# Mutating a minibinder against bacterial CIA30

The target was bacterial Complex I intermediate-associated protein 30 (CIA30).

Target sequence: MMVVFDFADPTAATAWYAIGDQVMGGCSSGQLRPTNHGFAVFEGVVSLANHGGFASVRSAPLAQRLPPQAVFVIEVRGDGKTYRFVVRTDANFDGLAYQATFTPAPNTWQTCRFAATDFVPTFRGRPVPAPPLRTEATTTVGLMIAGKQAGPFALALRRLVVLTEA

Starting binder: MKEFEKIAEKSNKLVEKYIKELVQNNPELSEDTLAHLFLEIADLYFFFVEENLGFSEKAVDKLVKKYDKILKKVFKKELKKKRKKQ

Predicted starting complex, target first:
Amino acid sequence: MMVVFDFADPTAATAWYAIGDQVMGGCSSGQLRPTNHGFAVFEGVVSLANHGGFASVRSAPLAQRLPPQAVFVIEVRGDGKTYRFVVRTDANFDGLAYQATFTPAPNTWQTCRFAATDFVPTFRGRPVPAPPLRTEATTTVGLMIAGKQAGPFALALRRLVVLTEA
Amino acid sequence: MKEFEKIAEKSNKLVEKYIKELVQNNPELSEDTLAHLFLEIADLYFFFVEENLGFSEKAVDKLVKKYDKILKKVFKKELKKKRKKQ
């Protein structure tokens, strides 16, 4: 087991950056807010005004390389809304985003698991044919809410770890 | 198609401005971090153009081909400016 982010340390969230629908004139808000309760919260308000409708947060490049064939494990407490876990493997402008969708239960701590085959490779938001995610090539991870889910949202995160199965 | 291109042109100008501000307002971030953020911005922009505007796959492909090059050039130009200041 390798710990990628442990949000019991409130400084862990400082390595994450918000990108919102302001890129196209939208009005949604989102952030990864540290708490003093052993977790951070991906939170904000989704607005559909001005053709918007998303909020996202993304990590800085990881300090360490992940093992191959890793399983991402995220310990979360949801609000019943649907989120995407988004992994990238390089900063090349033609690079792919690997996305996995999940809907964690409200007000309950649970683990969500994502194997390499659970990700859909995408380019410019559209699924594309590509080899499965090479987890050892992971450079950044991120979270997104979209799908016209207007209103307040909150996804608490305790830890992001990776597991290897022998 | 004309309505699609008009909306896309306006949105592309907003994304271009956002990229310039991202690089200019975050001098402490590494180029590697900025490149990852820029790639995410480009993906999200085209994702929402398709989702929110409901245009055909073919129309969105045309948009990507036209504006992707422009956005890439804008980002590379801003990174060059950042390097000269350092």
């Amino acid at each position: 087991m390798m710990v990628v982010f442990d949000f019991a340390d409130p400084t862990a969230a400082t390595a994450w950056y918000a990108i919102g629908d302001q890129v196209m004139g939208g009005c949604s808000s989102g952030q990864l807010r540290p708490t003093n309760h052993g977790f951070a919260v991906f939170e904000g308000v989704v607005s559909l005004a001005n053709h918007g409708g998303f909020a996202s947060v993304r990590s800085a490049p990881l300090a360490q390389r992940l093992p191959p064939q890793a399983v991402f494990v995220i310990e979360v407490r949801g609000d019943g809304k649907t989120y995407r876990f988004v992994v990238r493997t390089d900063a090349n402008f033609d690079g792919l985003a690997y996305q996995a969708t999940f809907t964690p239960a409200p007000n309950t701590w649970q683990t969500c698991r994502f194997a390499a085959t659970d990700f859909v490779p995408t380019f410019r938001g559209r699924p594309v044919p590509a080899p499965p995610l090479r987890t050892e090539a992971t450079t950044t991870v991120g979270l997104m809410i979209a799908g016209k889910q207007a209103g307040p949202f909150a996804l608490a995160l305790r830890r992001l770890v990776v597991l290897t199965e022998a | 198609m004309k309505e699609f291109e008009k909306i896309a042109e306006k949105s592309n100008k907003l994304v271009e401005k956002y990229i310039k501000e991202l690089v200019q307002n975050n001098p402490e971030l590494s180029e590697d971090t900025l490149a990852h953020l820029f790639l995410e911005i480009a993906d999200l922009y085209f994702f929402f153009v398709e989702e929110n505007l409901g245009f055909s796959e073919k129309a969105v492909d045309k948009l990507v081909k036209k504006y992707d090059k422009i956005l890439k050039k804008v980002f590379k130009k801003e990174l060059k400016k950042k390097r000269k200041k350092q």

Every structure and binding effect described here was predicted by computation, not measured.

## H36L

For predicted binding, H36L was neutral. The binder's histidine had rested against target residues D90, A91, T139 and T140. Leucine kept A91 and T140 and added P61, suggesting that a polar ring was not essential here. The starting design remained the baseline.

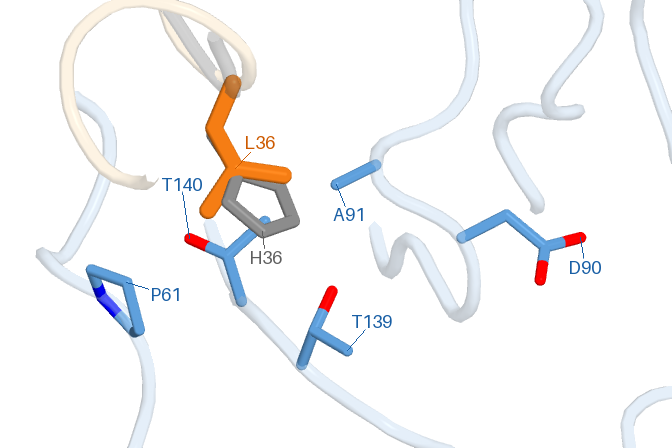
H36L beside target P61, A91 and T140, with the old side chain gray, the new one orange and target residues blue. Here and below, any dashes link polar atoms that lie close in one sampled model; the description keeps to bonds found in a majority of the models.

## L39V and D43H

With L39V and D43H, the binder was predicted to bind as before. Valine lost target R88 but touched N92. Histidine gave up aspartate's salt bridges to target R88 and R124, instead hydrogen-bonding to R88 and the F93 backbone, which may have compensated. Neither mutation was kept.

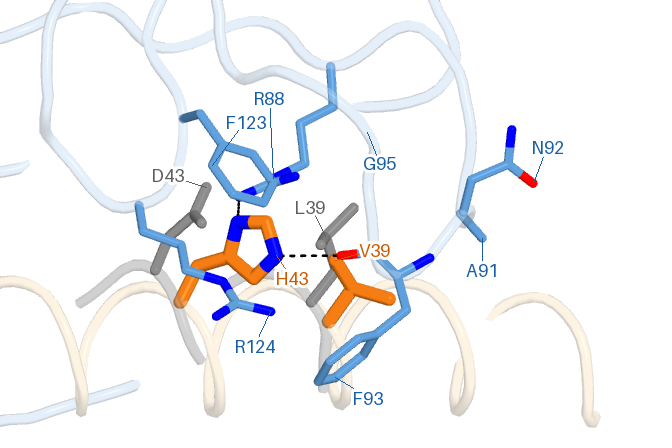
L39V and D43H near target R88, F93 and R124.

## L39I

Modelled binding after L39I was essentially unchanged. Isoleucine, an isomer of leucine, preserved the packing on target R88, A91 and F93 and added N92. This patch seemed tolerant of different branched hydrophobic side chains, and leucine stayed.

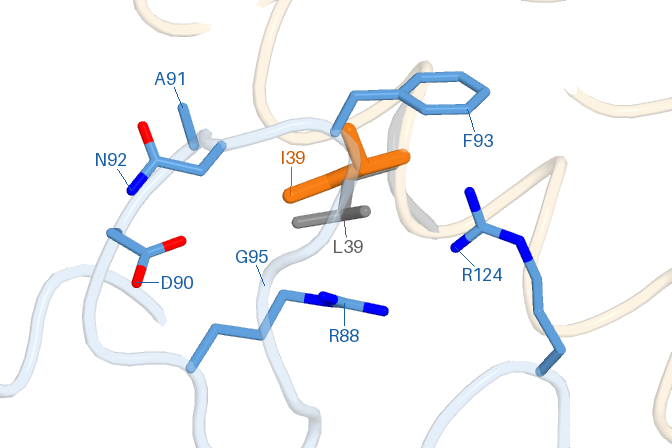
L39I among target R88, A91, N92 and F93.

## A42L

A42L reinforced the predicted interaction. Alanine, in the binder's second helix, had touched target F93, whereas leucine reached target R124. Arginine has a hydrocarbon stem that a longer nonpolar side chain can lean on, which may explain the gain. This variant became the baseline.

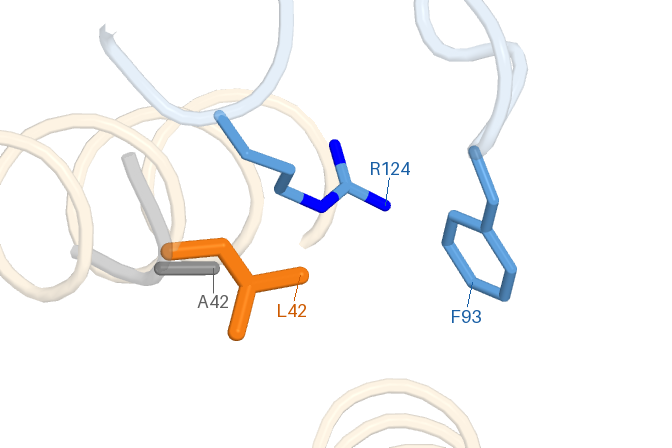
A42L with target F93 and R124.

## D61I

Judged against the new baseline, D61I made little difference to computed binding. It removed a salt bridge between the third helix and target R126, and isoleucine found no lasting partner. Binder E57 now packed against that arginine, perhaps softening the loss. Aspartate was retained.

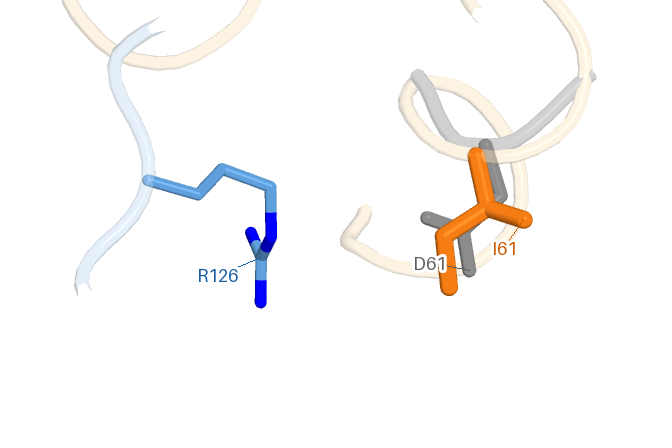
D61I with target R126.

## L53P and K76E

Together, L53P and K76E were neutral for predicted binding. Binder L53 had touched target M24 and H51, and binder K76 had touched target F93. Neither replacement held a consistent contact, so those interactions appeared dispensable. The baseline stood.

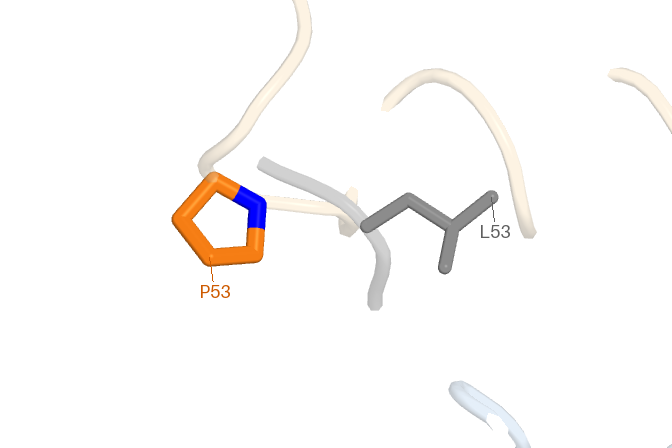
L53P, with the old binder laid onto the new pose and no target residue close enough to draw.

## E50S, V64D and K85R

Carrying E50S, V64D and K85R, the binder was expected to bind more readily. In the third helix, D64 replaced valine's packing on target R124 with a salt bridge. Binder S50 only grazed target R126, and position 85 had no stable contact before or after.

The new charge pair is a plausible cause, although no variant isolated it. Elsewhere, binder S11 gained a hydrogen bond to the target's M24 backbone, while binder L42 slipped off R124. All three mutations were carried forward.

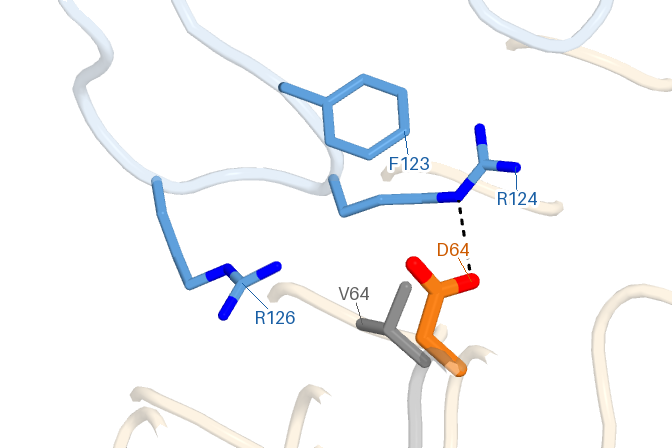
V64D near target F123, R124 and R126.

## F46G and S56D

Predicted binding improved after F46G and S56D. Glycine gave up most of phenylalanine's contact with target R124, and binder loop position 56 had no regular partner either way.

Removing the ring may have let its neighbors settle, since binder L42 regained target R124 and binder D43 packed against target R88. The two mutations were not tested separately, and both entered the baseline.

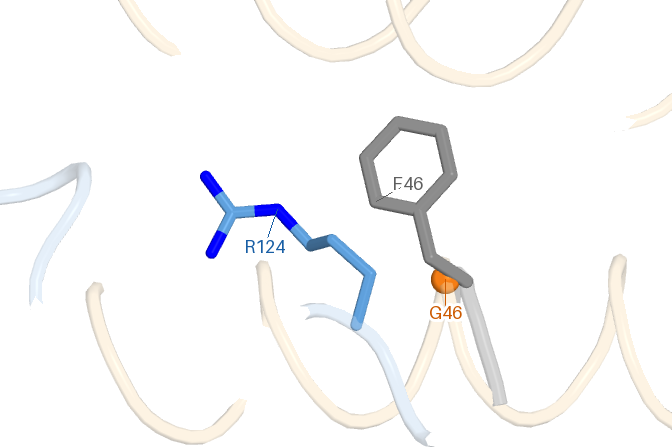
F46G beside target R124.

## F38A and L71F

F38A and L71F undermined the modelled interaction and were dropped. Trimming binder F38 removed its contact with target F93, which the new F71 reached from the third helix. Binder A35 also lost F93. One ring apparently could not stand in for the other, though either mutation could have caused the decline.

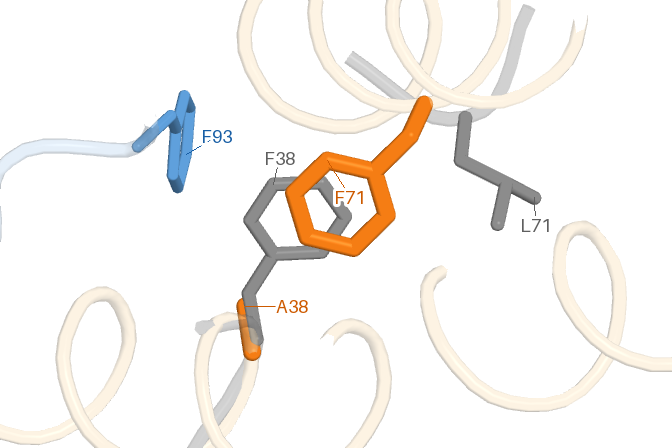
F38A and L71F around target F93.

## D32K

Compared with the baseline, D32K brought no real change in predicted binding. Lysine packed against target P61, which aspartate had only brushed. Proline offers no charge to pair with, perhaps explaining why the reversal mattered so little. It was not adopted.

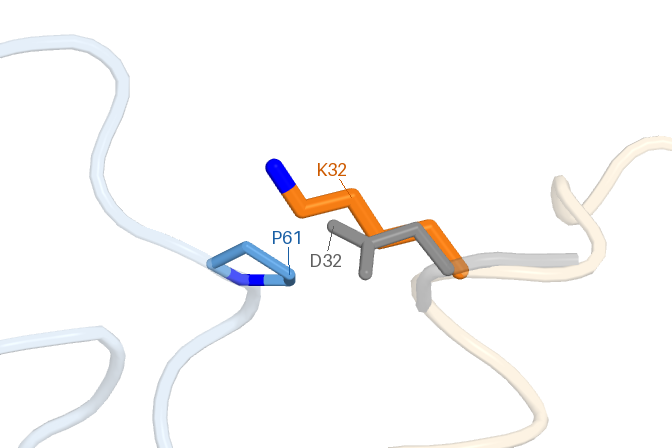
D32K next to target P61.

## L14K, L29K and L71F

The combination of L14K, L29K and L71F was detrimental to computed binding. Binder position 14 shifted from target M24 to G25, K29 still lay against target Y17, and F71 made no persistent contact. The binder also lost A35's packing on target F93 and D43's on target R88. These contacts did not single out a cause, and the set was discarded.

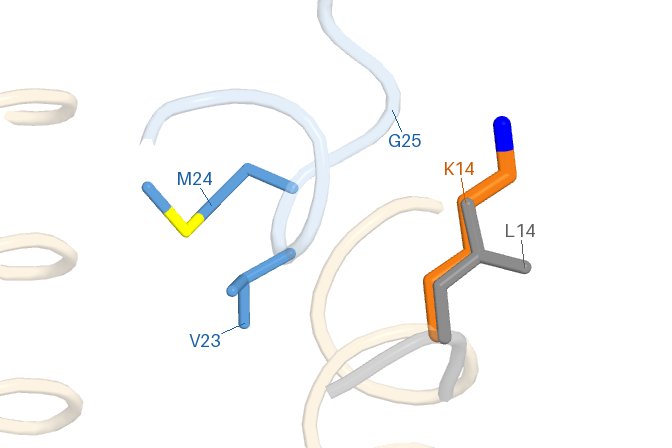
L14K near target V23, M24 and G25.

## A35T and K72I

With A35T and K72I, the binder was expected to bind much as before. Threonine only skimmed target A91 and F93. Isoleucine kept lysine's packing on F93, but lost both a salt bridge to target D94 and a possible repulsion from target R124. Those effects may have cancelled, and the baseline was unchanged.

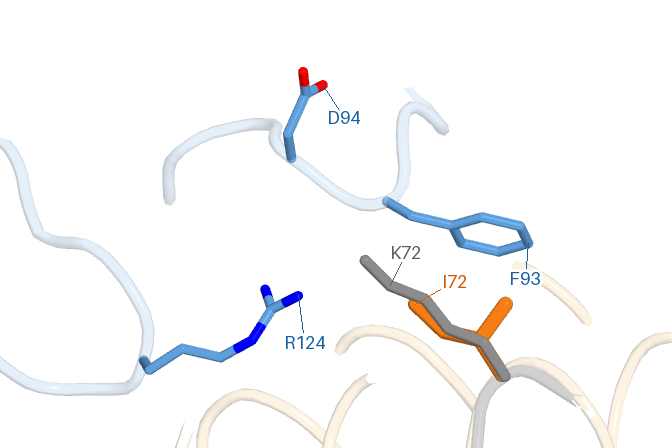
K72I with target F93, D94 and R124.

## L14K, F38A and N52L

Predicted binding fell sharply after L14K, F38A and N52L. Binder K14 hardly reached target V23, M24 and G25, and A38 lost target F93. Binder L52 still touched target H51 but lacked asparagine's hydrogen bond to its backbone. Loosening several separate patches at once may have been too much to absorb, and none of the mutations was kept.

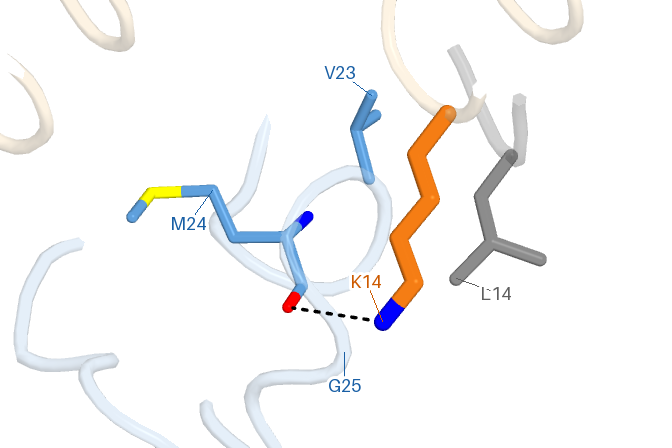
L14K, from the triple mutant, beside target V23, M24 and G25.

## L14K

On its own, L14K left the computed interaction undisturbed. Lysine maintained the packing on target M24 and added G25, plausibly using its long carbon chain much as leucine had. This mutation alone therefore did not account for the earlier declines. The baseline kept leucine.

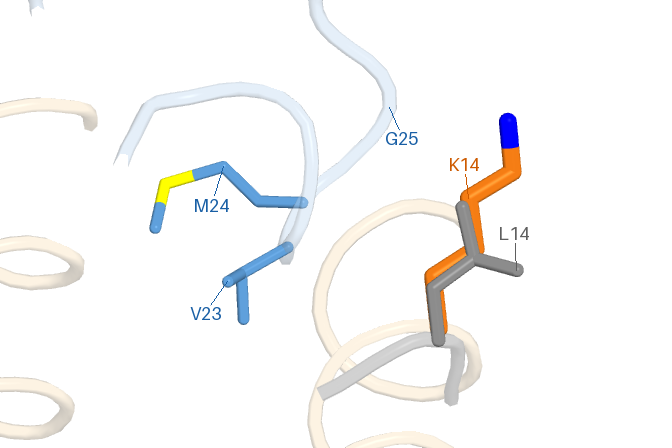
L14K alone, with target V23, M24 and G25.

## I7R, L14Y and L42R

Relative to the baseline, I7R, L14Y and L42R diminished predicted binding. In the first helix, R7 added a hydrogen bond to target H51, and Y14 lay against target M24 and G25.

Binder R42 hydrogen-bonded to the target's F93 backbone, but also brought a positive charge close to target R88. Repulsion in this arginine-rich region is a reasonable suspect, though the mutation was never tested alone. The variant was set aside.

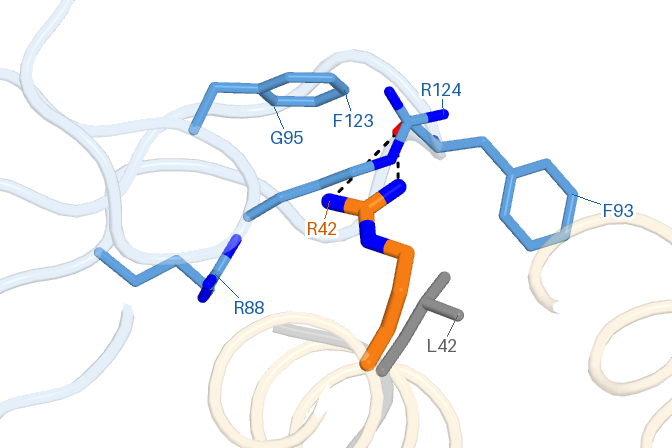
L42R among target R88, F93, F123 and R124.

## F4D and E57D

For modelled binding, F4D and E57D were neutral. The first helix lost F4's contact with target H51, while D57 in the third helix gained a salt bridge to target R126. The gain may have offset the loss, and neither mutation was carried forward.

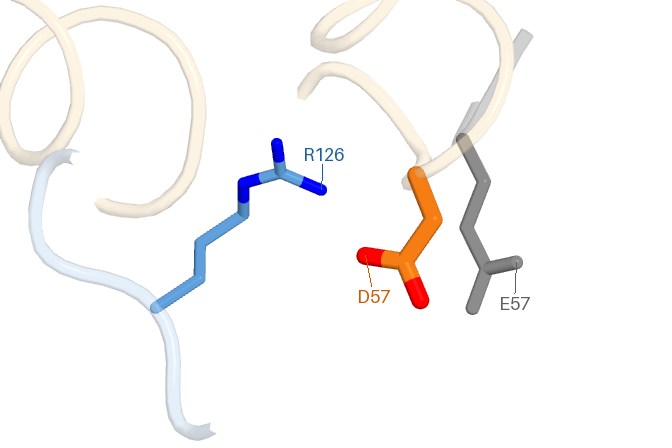
E57D beside target R126.

## E40L, L44F and F47R

With E40L, L44F and F47R, the binder was predicted to bind far less readily. It could not be placed reliably on the target, so only the old contacts offered clues. Binder E40 had formed salt bridges with target R58 and R88, while binder L44 and F47 had covered a hydrophobic patch including target F54 and M144.

Leucine cannot pair with a charge, phenylalanine needs more room, and arginine is costly to bury. Any of these could have contributed, and the variant was rejected.

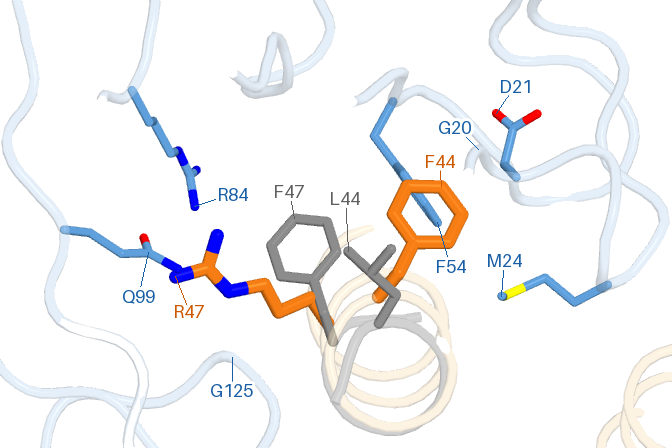
L44F and F47R laid onto the earlier design's pose, near target M24, F54, R84 and G125.

## F38A and K72I

Computed binding after F38A and K72I was about the same. This time alanine still touched target F93, as did I72, which again shed lysine's favorable and unfavorable charge interactions. The binder's F38 ring was thus dispensable in this setting, so the earlier losses involving F38A probably depended on the accompanying mutations. The baseline stayed.

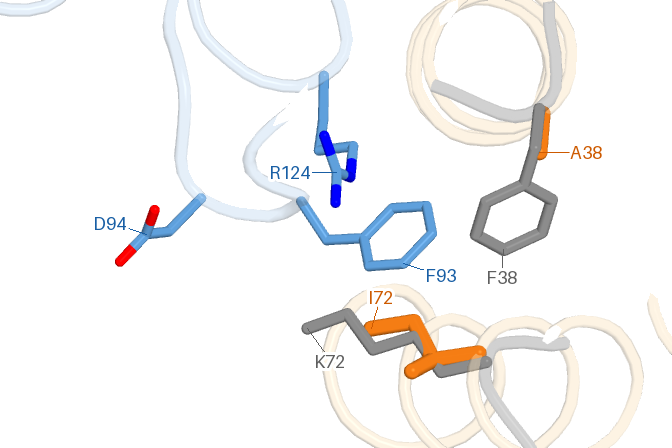
F38A and K72I near target F93, D94 and R124.

## The final design

The best design combined A42L, F46G, E50S, S56D, V64D and K85R. Its predicted binding was far better than the starting binder's, and its interface was modelled with confidence.

Final binder: MKEFEKIAEKSNKLVEKYIKELVQNNPELSEDTLAHLFLEILDLYGFFVSENLGFDEKAVDKLDKKYDKILKKVFKKELKKKRKRQ

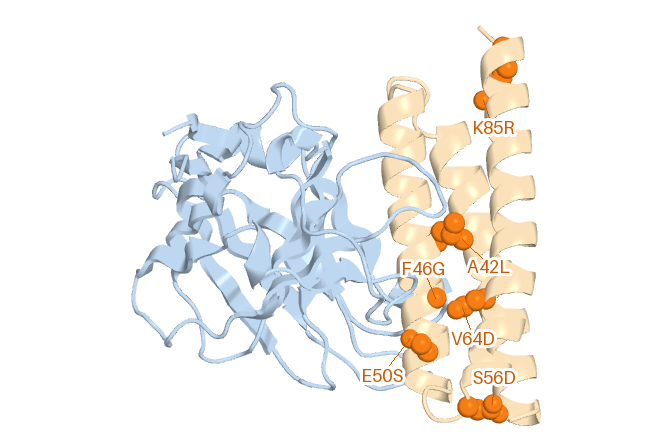
The final complex, with the target pale blue, the binder pale orange and mutated side chains as orange spheres.

## What CIA30 wants from a binder

The predictions favored acidic side chains facing the target's arginines. In the final model, binder E40 paired with target R58 and R88, and binder D43 with target R88 and R124. From the third helix, D68 met target R124, while D61 and D64 met target R126, with D64 having switched partners. Not every bridge was essential, since variants replacing D43 or D61 held level.

They also favored nonpolar packing beside those charges: binder L44 and F47 on target F54 and M144, a branched side chain at binder position 39 against target F93, and the first helix along target V23 and M24. Near target R124, the preferred binder combined leucine at 42 with glycine at 46. Polar binder residues S11 and N52 supplied hydrogen bonds to the target's backbone.

The predictions argued most strongly against replacing binder E40, L44 and F47 together, or weakening the contacts at positions 14, 38 and 52 at once. Arginine at 42 and phenylalanine at 71 also deserve caution, as both appeared only in combinations with weaker predicted binding.